Biochemist: The target is a LuxR family transcriptional regulator from Actinomycetes.

Target sequence: MTTPPTAPLLSRQDLTLLSLIAGGLQLDVVARRLGVSERTLRRRVRRVCDRIGVIAPIEAVVWAVRRGLI

Starting antibody Fv, each chain numbered sequentially: VH: EVQLLESGGGLVQPGGSLRLSCAVSGISIDGYIMNWVRQAPGKGLEWIGIIIDEENTNYATWAKGRFTISRDNSKNTVYLQMNSLRAEDTAVYYCARLVPSGSYGYGSDLWGQGTLVTVSS VL: DIQMTQSPSSVSASVGDRVTITCQSSPSNNNNDLSWYQQKPGKAPKLLIYEASNLESGVPSRFSGSGSGTDFTLTISSLQPEDFATYYCGGLWIDTALFTFGGGTKVEIK

In silico complex, binder last:
Amino acid sequence: MTTPPTAPLLSRQDLTLLSLIAGGLQLDVVARRLGVSERTLRRRVRRVCDRIGVIAPIEAVVWAVRRGLI
Amino acid sequence: EVQLLESGGGLVQPGGSLRLSCAVSGISIDGYIMNWVRQAPGKGLEWIGIIIDEENTNYATWAKGRFTISRDNSKNTVYLQMNSLRAEDTAVYYCARLVPSGSYGYGSDLWGQGTLVTVSS
Amino acid sequence: DIQMTQSPSSVSASVGDRVTITCQSSPSNNNNDLSWYQQKPGKAPKLLIYEASNLESGVPSRFSGSGSGTDFTLTISSLQPEDFATYYCGGLWIDTALFTFGGGTKVEIK
């Protein structure tokens, strides 16, 4: 078994995060599902938003939906 | 004012190694995606690779195994390590940030001036 | 393997002419993450167009981009003296974070 040859712009974990937010879950619930602190989750959400050039998490969800990633 | 400045170019022998630096001023590199791009004299632009974050990089097929991109957030600098250099690696080397446009797309809106690498006996 | 096939390799044109440059992506770029760059001798490239059709800030409106999927076009509606340069398309595939440039189109004075 080999690792994938490339790293995607948004990881599977990032897309899962956005999917949970798209489903209407509050960030503290998302953090629990992913097994991380809410502070860690907010940091990951900010990093995703910065990477794709949006301010609010809902914009990141819209970005991902429009590109067929979620 | 945000600036990118490549350095570390020069004359190197075939088979040699060289590390280029891309010093960034005016913003933190944390949160930005960076490309390395080269251009041989009289030729077109050639993508080398991309660094998404400290753990994630991708390369053009021809660059894999010889070239490595890394970054040091404490020095606000991105690096290109080049090994087993050949004459065809002679080029101007650019770093460029790849930014989202704030809506839906990506572009390299900011480039350094480039640093020349000459591979010659 | 990702590839951008750009044509023509050069164009000889006069001030005021309409210039059209094309790029074909392989594989298809279904997210239309295709950008266009202008480069003058001795200078770094300059971003003109992103996401196939969006004008970068400060770029004159005579530049326009169009296309989707596999076929993309840069158009200069009325060529100006400062537009004599080499133009490149660049494609980003976000699912692999791979990028590539087209081979370039040199726009020269006739």

Structural biologist: All structures here are computed, and every change in binding reflects how a prediction model rates the interface, not a measurement.

Biochemist: With H: and L: marking the antibody's heavy and light chains, the first trial is H:I33V and L:D95F. What happens?

Structural biologist: The starting design has no reliable pose, so neither old residue has contacts to describe. The variant is predicted to bind more weakly. It also lacks a reliable pose, leaving the result unexplained.

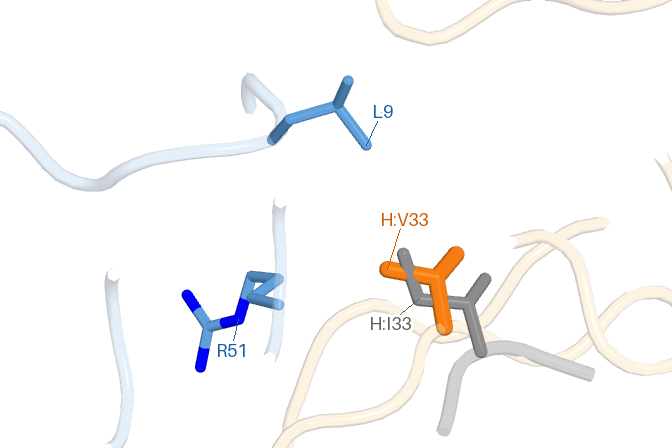
H:I33V near target Leu9 and Arg51, with the old side chain gray, the new one orange and target residues blue. Each close-up shows one of several predicted models, with close polar atoms joined by dashes; the discussion ignores those that don't recur across predictions.

Biochemist: What about H:S103N and L:A97P, in the two CDR3 loops?

Structural biologist: Their original contacts are likewise unknown. Predicted affinity decreases, and the antibody's placement remains uncertain.

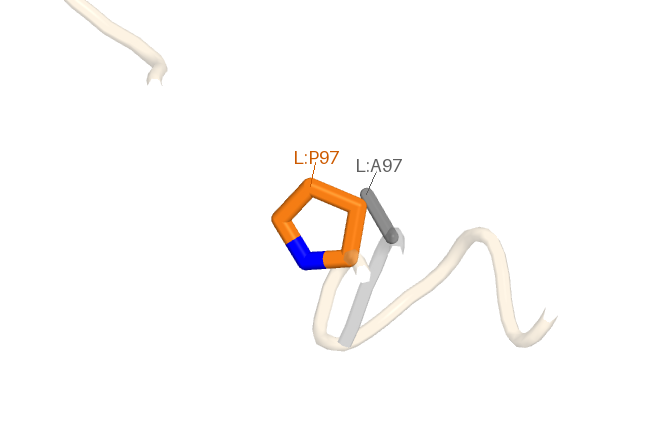
L:A97P, with the old binder laid onto the new pose and no target residue close enough to draw.

Biochemist: And H:D53W, L:D33L and L:A97F, all toward hydrophobic side chains?

Structural biologist: Again there are no dependable contacts to start from. This underperforms in silico, with no credible pose to explain why, so the starting design stays.

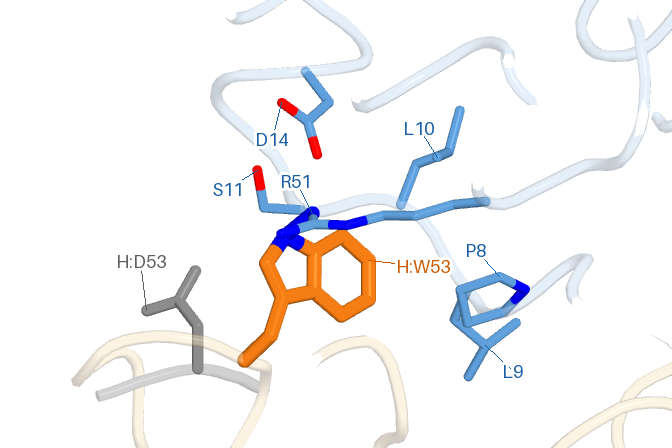
H:D53W near target Pro8, Leu9 and Arg51, with the old binder laid onto the new pose.

Biochemist: How do H:Y32K in CDR-H1 and H:Y104R and H:S108N in CDR-H3 fare?

Structural biologist: None of the old residues has an established partner. The variant is predicted to bind more tightly and becomes the best design so far. A pose emerges: H:Lys32 grazes target Asp50, the backbone of H:Arg104 hydrogen-bonds to target Arg67, and H:Asn108 makes no lasting contact. Opposite charges near Asp50 may help, though the replacements aren't tested separately.

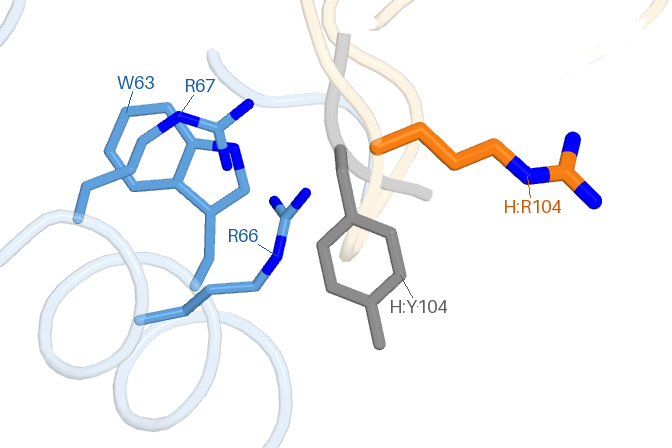
H:Y104R near target Trp63, Arg66 and Arg67.

Biochemist: Building on that, what do H:Y106L and L:D95N do?

Structural biologist: H:Tyr106 rests against target Leu9 and Trp63, while L:Asp95 brushes target Pro8. Predicted affinity increases, and both replacements carry forward. Leucine keeps the same hydrophobic partners, suggesting that an aromatic ring is unnecessary there. L:Asn95 lightly touches target Pro8 and Leu69. Such similar contacts don't explain the gain.

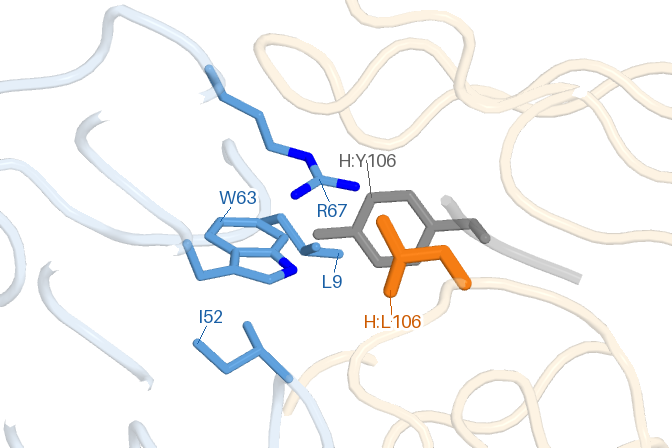
H:Y106L near target Leu9, Ile52, Trp63 and Arg67.

Biochemist: Next, H:S103G with H:R104I?

Structural biologist: H:Ser103 skims target Gly53. H:Arg104 lies against target Val54 and bonds through its backbone to Trp63, but sits near the similarly charged Arg66. The pair underperforms in silico. H:Gly103 still skims Gly53, and H:Ile104 only grazes Gly53 and Val54. The lost packing and hydrogen bond may outweigh both the relief from repulsion and a new contact between H:Val99 and Gly53.

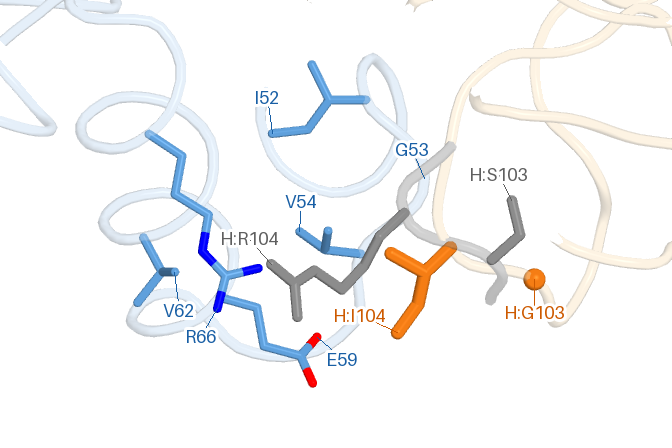
H:R104I and H:S103G near target Gly53, Val54, Glu59 and Arg66.

Biochemist: Suppose the charge stays, with H:R104K, alongside H:N58K?

Structural biologist: H:Arg104 starts with those same contacts. H:Asn58, in CDR-H2, sits against target Thr6 and Ala7 and hydrogen-bonds to the Ala7 backbone. Predicted affinity decreases sharply, and the pose becomes unreliable. Lysine may be a poor substitute for asparagine's short amide or arginine's flat guanidinium, or both.

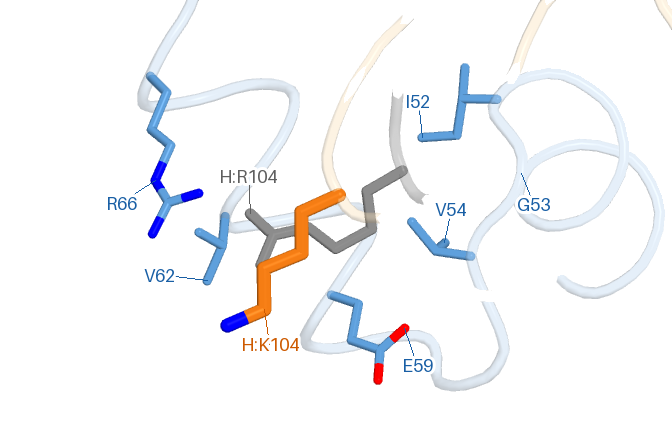
H:R104K near target Val54, Glu59 and Arg66.

Biochemist: What comes of H:N56E and H:S103H?

Structural biologist: H:Asn56 leans on target Ala7, and H:Ser103 has its faint contact with Gly53. This variant is predicted to bind more weakly. H:Glu56 keeps Ala7, while H:His103 forms a backbone-to-backbone hydrogen bond with Gly53, packs against target Ile55 and Glu59, and hydrogen-bonds to Glu59. However, H:Arg104 loses Val54 and Trp63, so histidine's gains may come at its neighbor's expense.

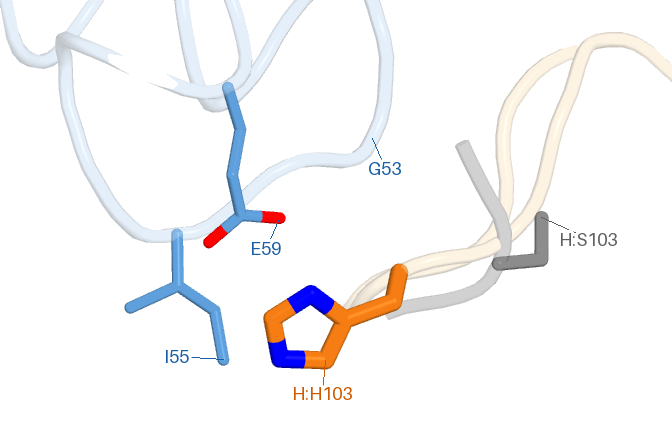
H:S103H near target Gly53, Ile55 and Glu59.

Biochemist: And H:D30E with L:N31V, one in each CDR1?

Structural biologist: H:Asp30 forms a salt bridge with target Arg47, and L:Asn31 rests on target Arg67. Predicted affinity decreases. Neither new residue holds a contact, so keeping the negative charge doesn't preserve the bridge here. H:Ile52 gains target Leu9 and L:Ile94 gains Trp63, but H:Val99 loses target Ile52 and H:Arg104 loses Val54 and Trp63. The losses probably dominate.

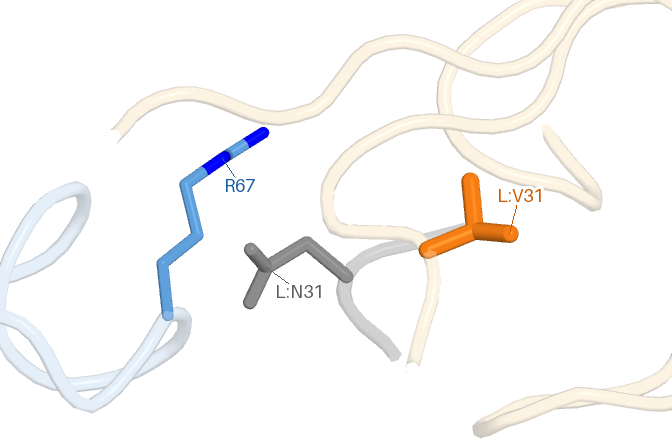
L:N31V near target Arg67.

Biochemist: How about H:I52V, H:V99A and L:N31W?

Structural biologist: H:Ile52 contacts target Ala7 and Arg51, H:Val99 contacts target Arg51 and Ile52, and L:Asn31 contacts Arg67. The combination underperforms badly in silico and has no trustworthy pose. Trimming two side chains around Arg51 could loosen the packing, or tryptophan could crowd Arg67.

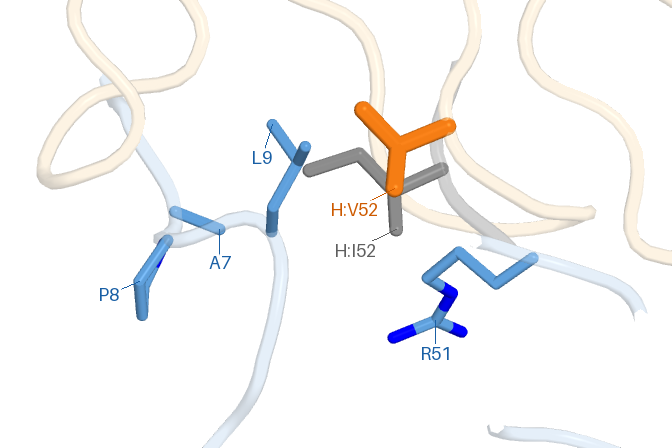
H:I52V near target Ala7, Pro8, Leu9 and Arg51.

Biochemist: What happens with H:V99N, H:G107K and L:I94V?

Structural biologist: H:Val99 has the packing just described, and H:Gly107 has no steady partner. L:Ile94, in CDR-L3, pairs its backbone with that of target Leu9 and packs against Leu9, Arg67 and Leu69. This outperforms the best design so far in silico and takes its place.

H:Asn99 still touches target Ile52 and adds hydrogen bonds to the backbones of Arg51 and Ile52. L:Val94 keeps the backbone bond and packs against Leu9 and Trp63, while H:Lys107 finds no partner. Elsewhere, H:Arg97 and H:Ser101 bond to the backbones of target Asp50 and Ile52, respectively, and H:Lys32 settles against Asp50. H:Arg104 gives up Val54 and Trp63, and H:Leu106 also leaves Trp63. Backbone carbonyls at a helix end are often free to accept hydrogen bonds, which may explain why polar groups suit this patch.

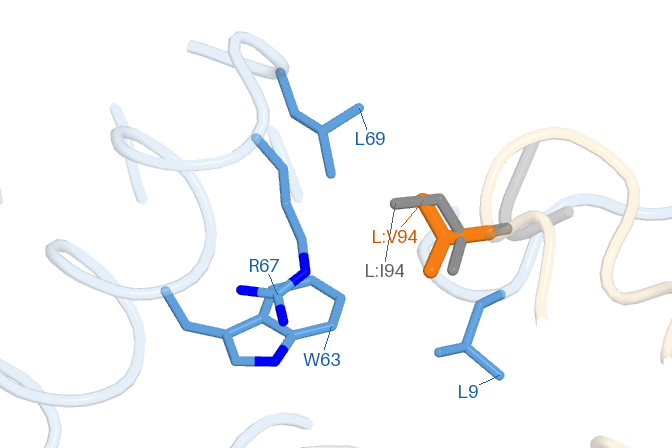
L:I94V near target Leu9, Trp63, Arg67 and Leu69.

Biochemist: Then H:L106F, with the reversions H:N108S and L:V94I?

Structural biologist: H:Leu106 now lies across target Gly53, Val54 and Ile55, H:Asn108 brushes Gly53, and L:Val94 holds Leu9 and Trp63. The variant is predicted to bind much more weakly. The pose shifts: H:Phe106 moves to target Leu9, Ile52 and Trp63, H:Ser108 loses touch, and L:Ile94 resumes its earlier contacts. H:Asn58 and H:Pro100 gain some packing, but H:Lys32 loses its packing and salt bridge with Asp50, and H:Arg97 its hydrogen bond there. Releasing Asp50 is a plausible cause.

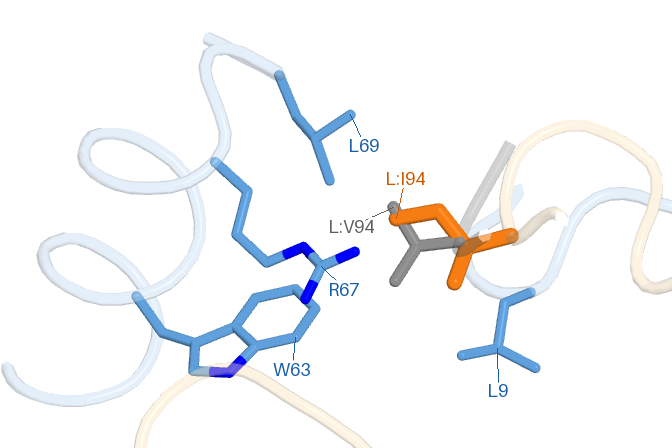
L:V94I near target Leu9, Trp63, Arg67 and Leu69.

Biochemist: What about H:N108G, L:N31D and L:L92M?

Structural biologist: H:Asn108 and L:Leu92 only graze target Gly53 and Leu9, respectively, while L:Asn31 rests on Arg67. Predicted affinity decreases steeply. Aspartate might seem a natural partner for Arg67, but no convincing pose remains, and the contacts can't identify the cause.

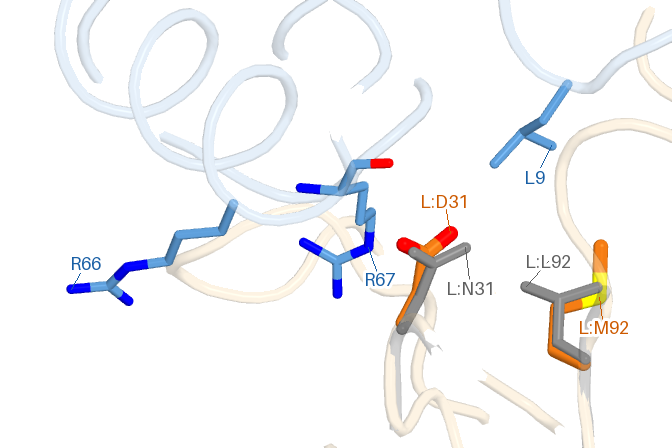
L:N31D and L:L92M near target Leu9, Arg66 and Arg67, with the variant laid onto the earlier pose.

Biochemist: And H:S103Y with L:A97V?

Structural biologist: H:Ser103 now hydrogen-bonds to the backbone of target Gly53 and packs against Gly53 and Val54. L:Ala97 sits against Leu9. The pair is predicted to bind far more weakly, with no dependable pose. Both replacements add bulk where small residues already reach the target, so crowding is possible. Size can't be the whole story, since the earlier variant with H:Gly103 also falls behind.

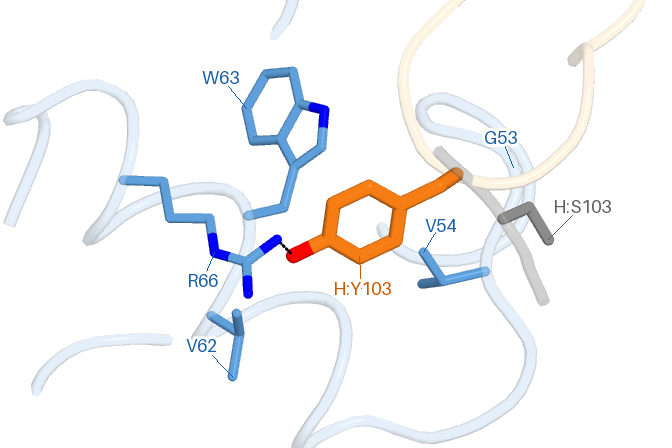
H:S103Y near target Gly53, Val54, Trp63 and Arg66.

Biochemist: How do H:N58D, L:L92Y and L:A97F compare?

Structural biologist: H:Asn58 touches target Thr6 and bonds to the Ala7 backbone. L:Leu92 brushes Leu9, and L:Ala97 packs against it. They underperform by a wide margin in silico, leaving the placement uncertain. Aspartate lacks asparagine's side-chain hydrogen-bond donor, and two aromatic rings may not fit around Leu9.

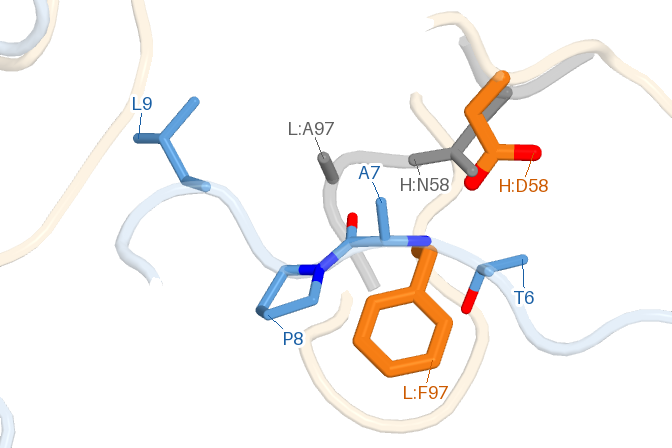
L:A97F and H:N58D near target Thr6, Ala7, Pro8 and Leu9, with the variant laid onto the earlier pose.

Biochemist: What follows from H:K32N and L:D33Q?

Structural biologist: H:Lys32 packs and forms a salt bridge with target Asp50, and L:Asp33 forms another with target Arg67. There is a large decrease in predicted affinity, and confidence in the pose is lost. Neutral amides can't make either bridge, suggesting that at least one matters.

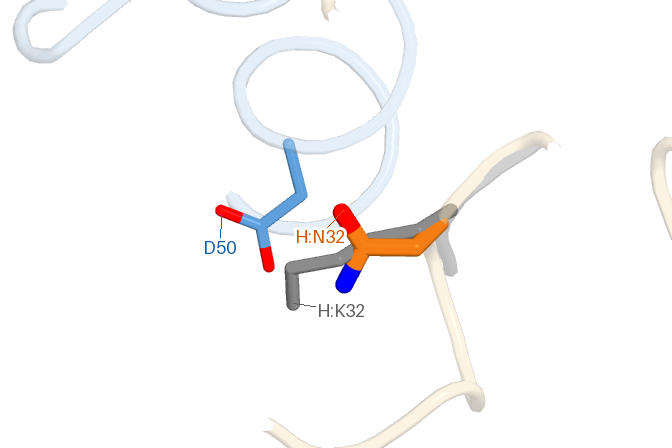
H:K32N near target Asp50, with the variant laid onto the earlier pose.

Biochemist: Next, H:N56T and H:G105P?

Structural biologist: H:Asn56 leans on target Ala7, and H:Gly105 has no consistent contact. The variant is predicted to bind more tightly and becomes the best design so far. H:Thr56 only skims Ala7, but H:Pro105 meets target Gly53, and H:Pro100 gains target Ile52 and Trp63. Meanwhile H:Ile33 leaves Leu9 and H:Ile52 leaves Ala7. Proline may stiffen CDR-H3 in a useful shape, though threonine could also contribute.

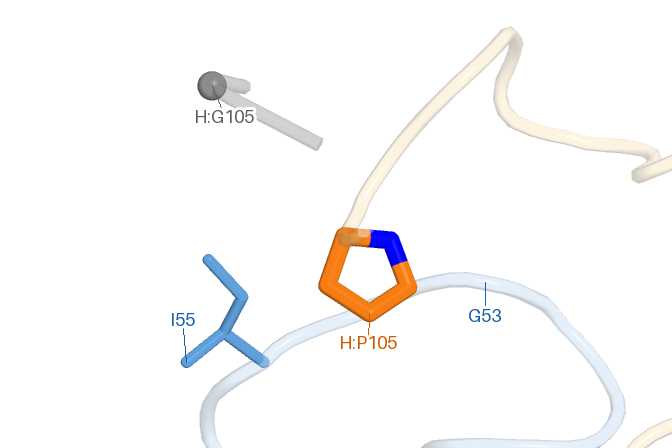
H:G105P near target Gly53 and Ile55, with the old binder laid onto the new pose.

Biochemist: And H:P105G, L:N31Q and L:V94I?

Structural biologist: H:Pro105 contacts target Gly53, L:Asn31 contacts Arg67, and L:Val94 holds Leu9 and Trp63. Predicted affinity decreases greatly, and no reliable pose survives. A looser loop or either larger light-chain residue could be responsible. H:Gly105 and L:Ile94 both appear in earlier docked designs, so neither alone rules out a pose.

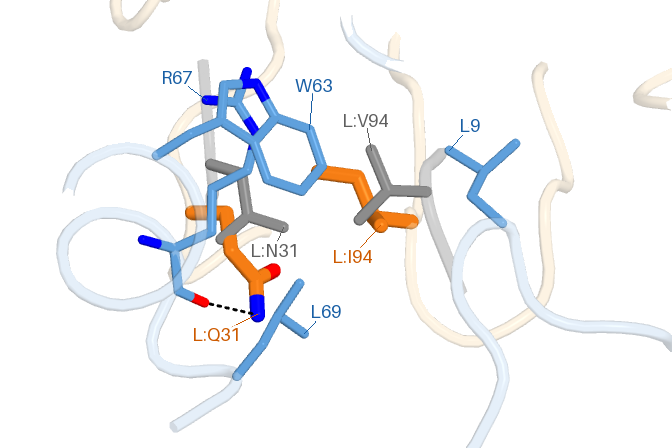
L:V94I and L:N31Q near target Leu9, Trp63, Arg67 and Leu69.

Biochemist: Which design is best overall?

Structural biologist: The one that gains H:N56T and H:G105P. It also carries H:Y32K, H:V99N, H:Y104R, H:Y106L, H:G107K, H:S108N, L:I94V and L:D95N. It is predicted to bind far more tightly than the start, with moderate confidence in the interface.

Final sequence: VH: EVQLLESGGGLVQPGGSLRLSCAVSGISIDGKIMNWVRQAPGKGLEWIGIIIDEETTNYATWAKGRFTISRDNSKNTVYLQMNSLRAEDTAVYYCARLNPSGSRPLKNDLWGQGTLVTVSS VL: DIQMTQSPSSVSASVGDRVTITCQSSPSNNNNDLSWYQQKPGKAPKLLIYEASNLESGVPSRFSGSGSGTDFTLTISSLQPEDFATYYCGGLWVNTALFTFGGGTKVEIK

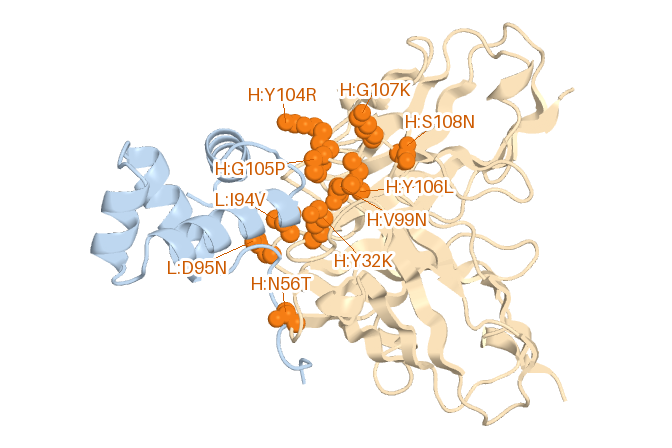
The final complex, with the target pale blue, the binder pale orange and side chains that differ from the start as orange spheres.

Biochemist: So what does this target want from a binder?

Structural biologist: The predictions favor complementary charges: H:Asp30 and H:Glu54 for target Arg47, L:Asp33 and L:Glu51 for Arg67, H:Lys32 for Asp50, and H:Arg104, which ends up bridging to Glu59.

They also favor hydrogen bonds to the target's backbone, from H:Arg97, H:Gly31 and H:Ser101 along Asp50 to Ile52, and from H:Asn58 and L:Val94 at Ala7 and Leu9. Compact nonpolar residues supply the packing: L:Val94 and L:Ala97 on Leu9, H:Pro100 on target Ile52 and Trp63, H:Pro105 on Gly53, and H:Ile33 and H:Ile52 on Arg51.

They disfavor neutralizing the salt bridges, enlarging L:Ala97, and replacing H:Asn58, H:Ser103, H:Arg104 or L:Asn31. Since every trial combines replacements, these are patterns in the predictions, and no single residue's effect is isolated.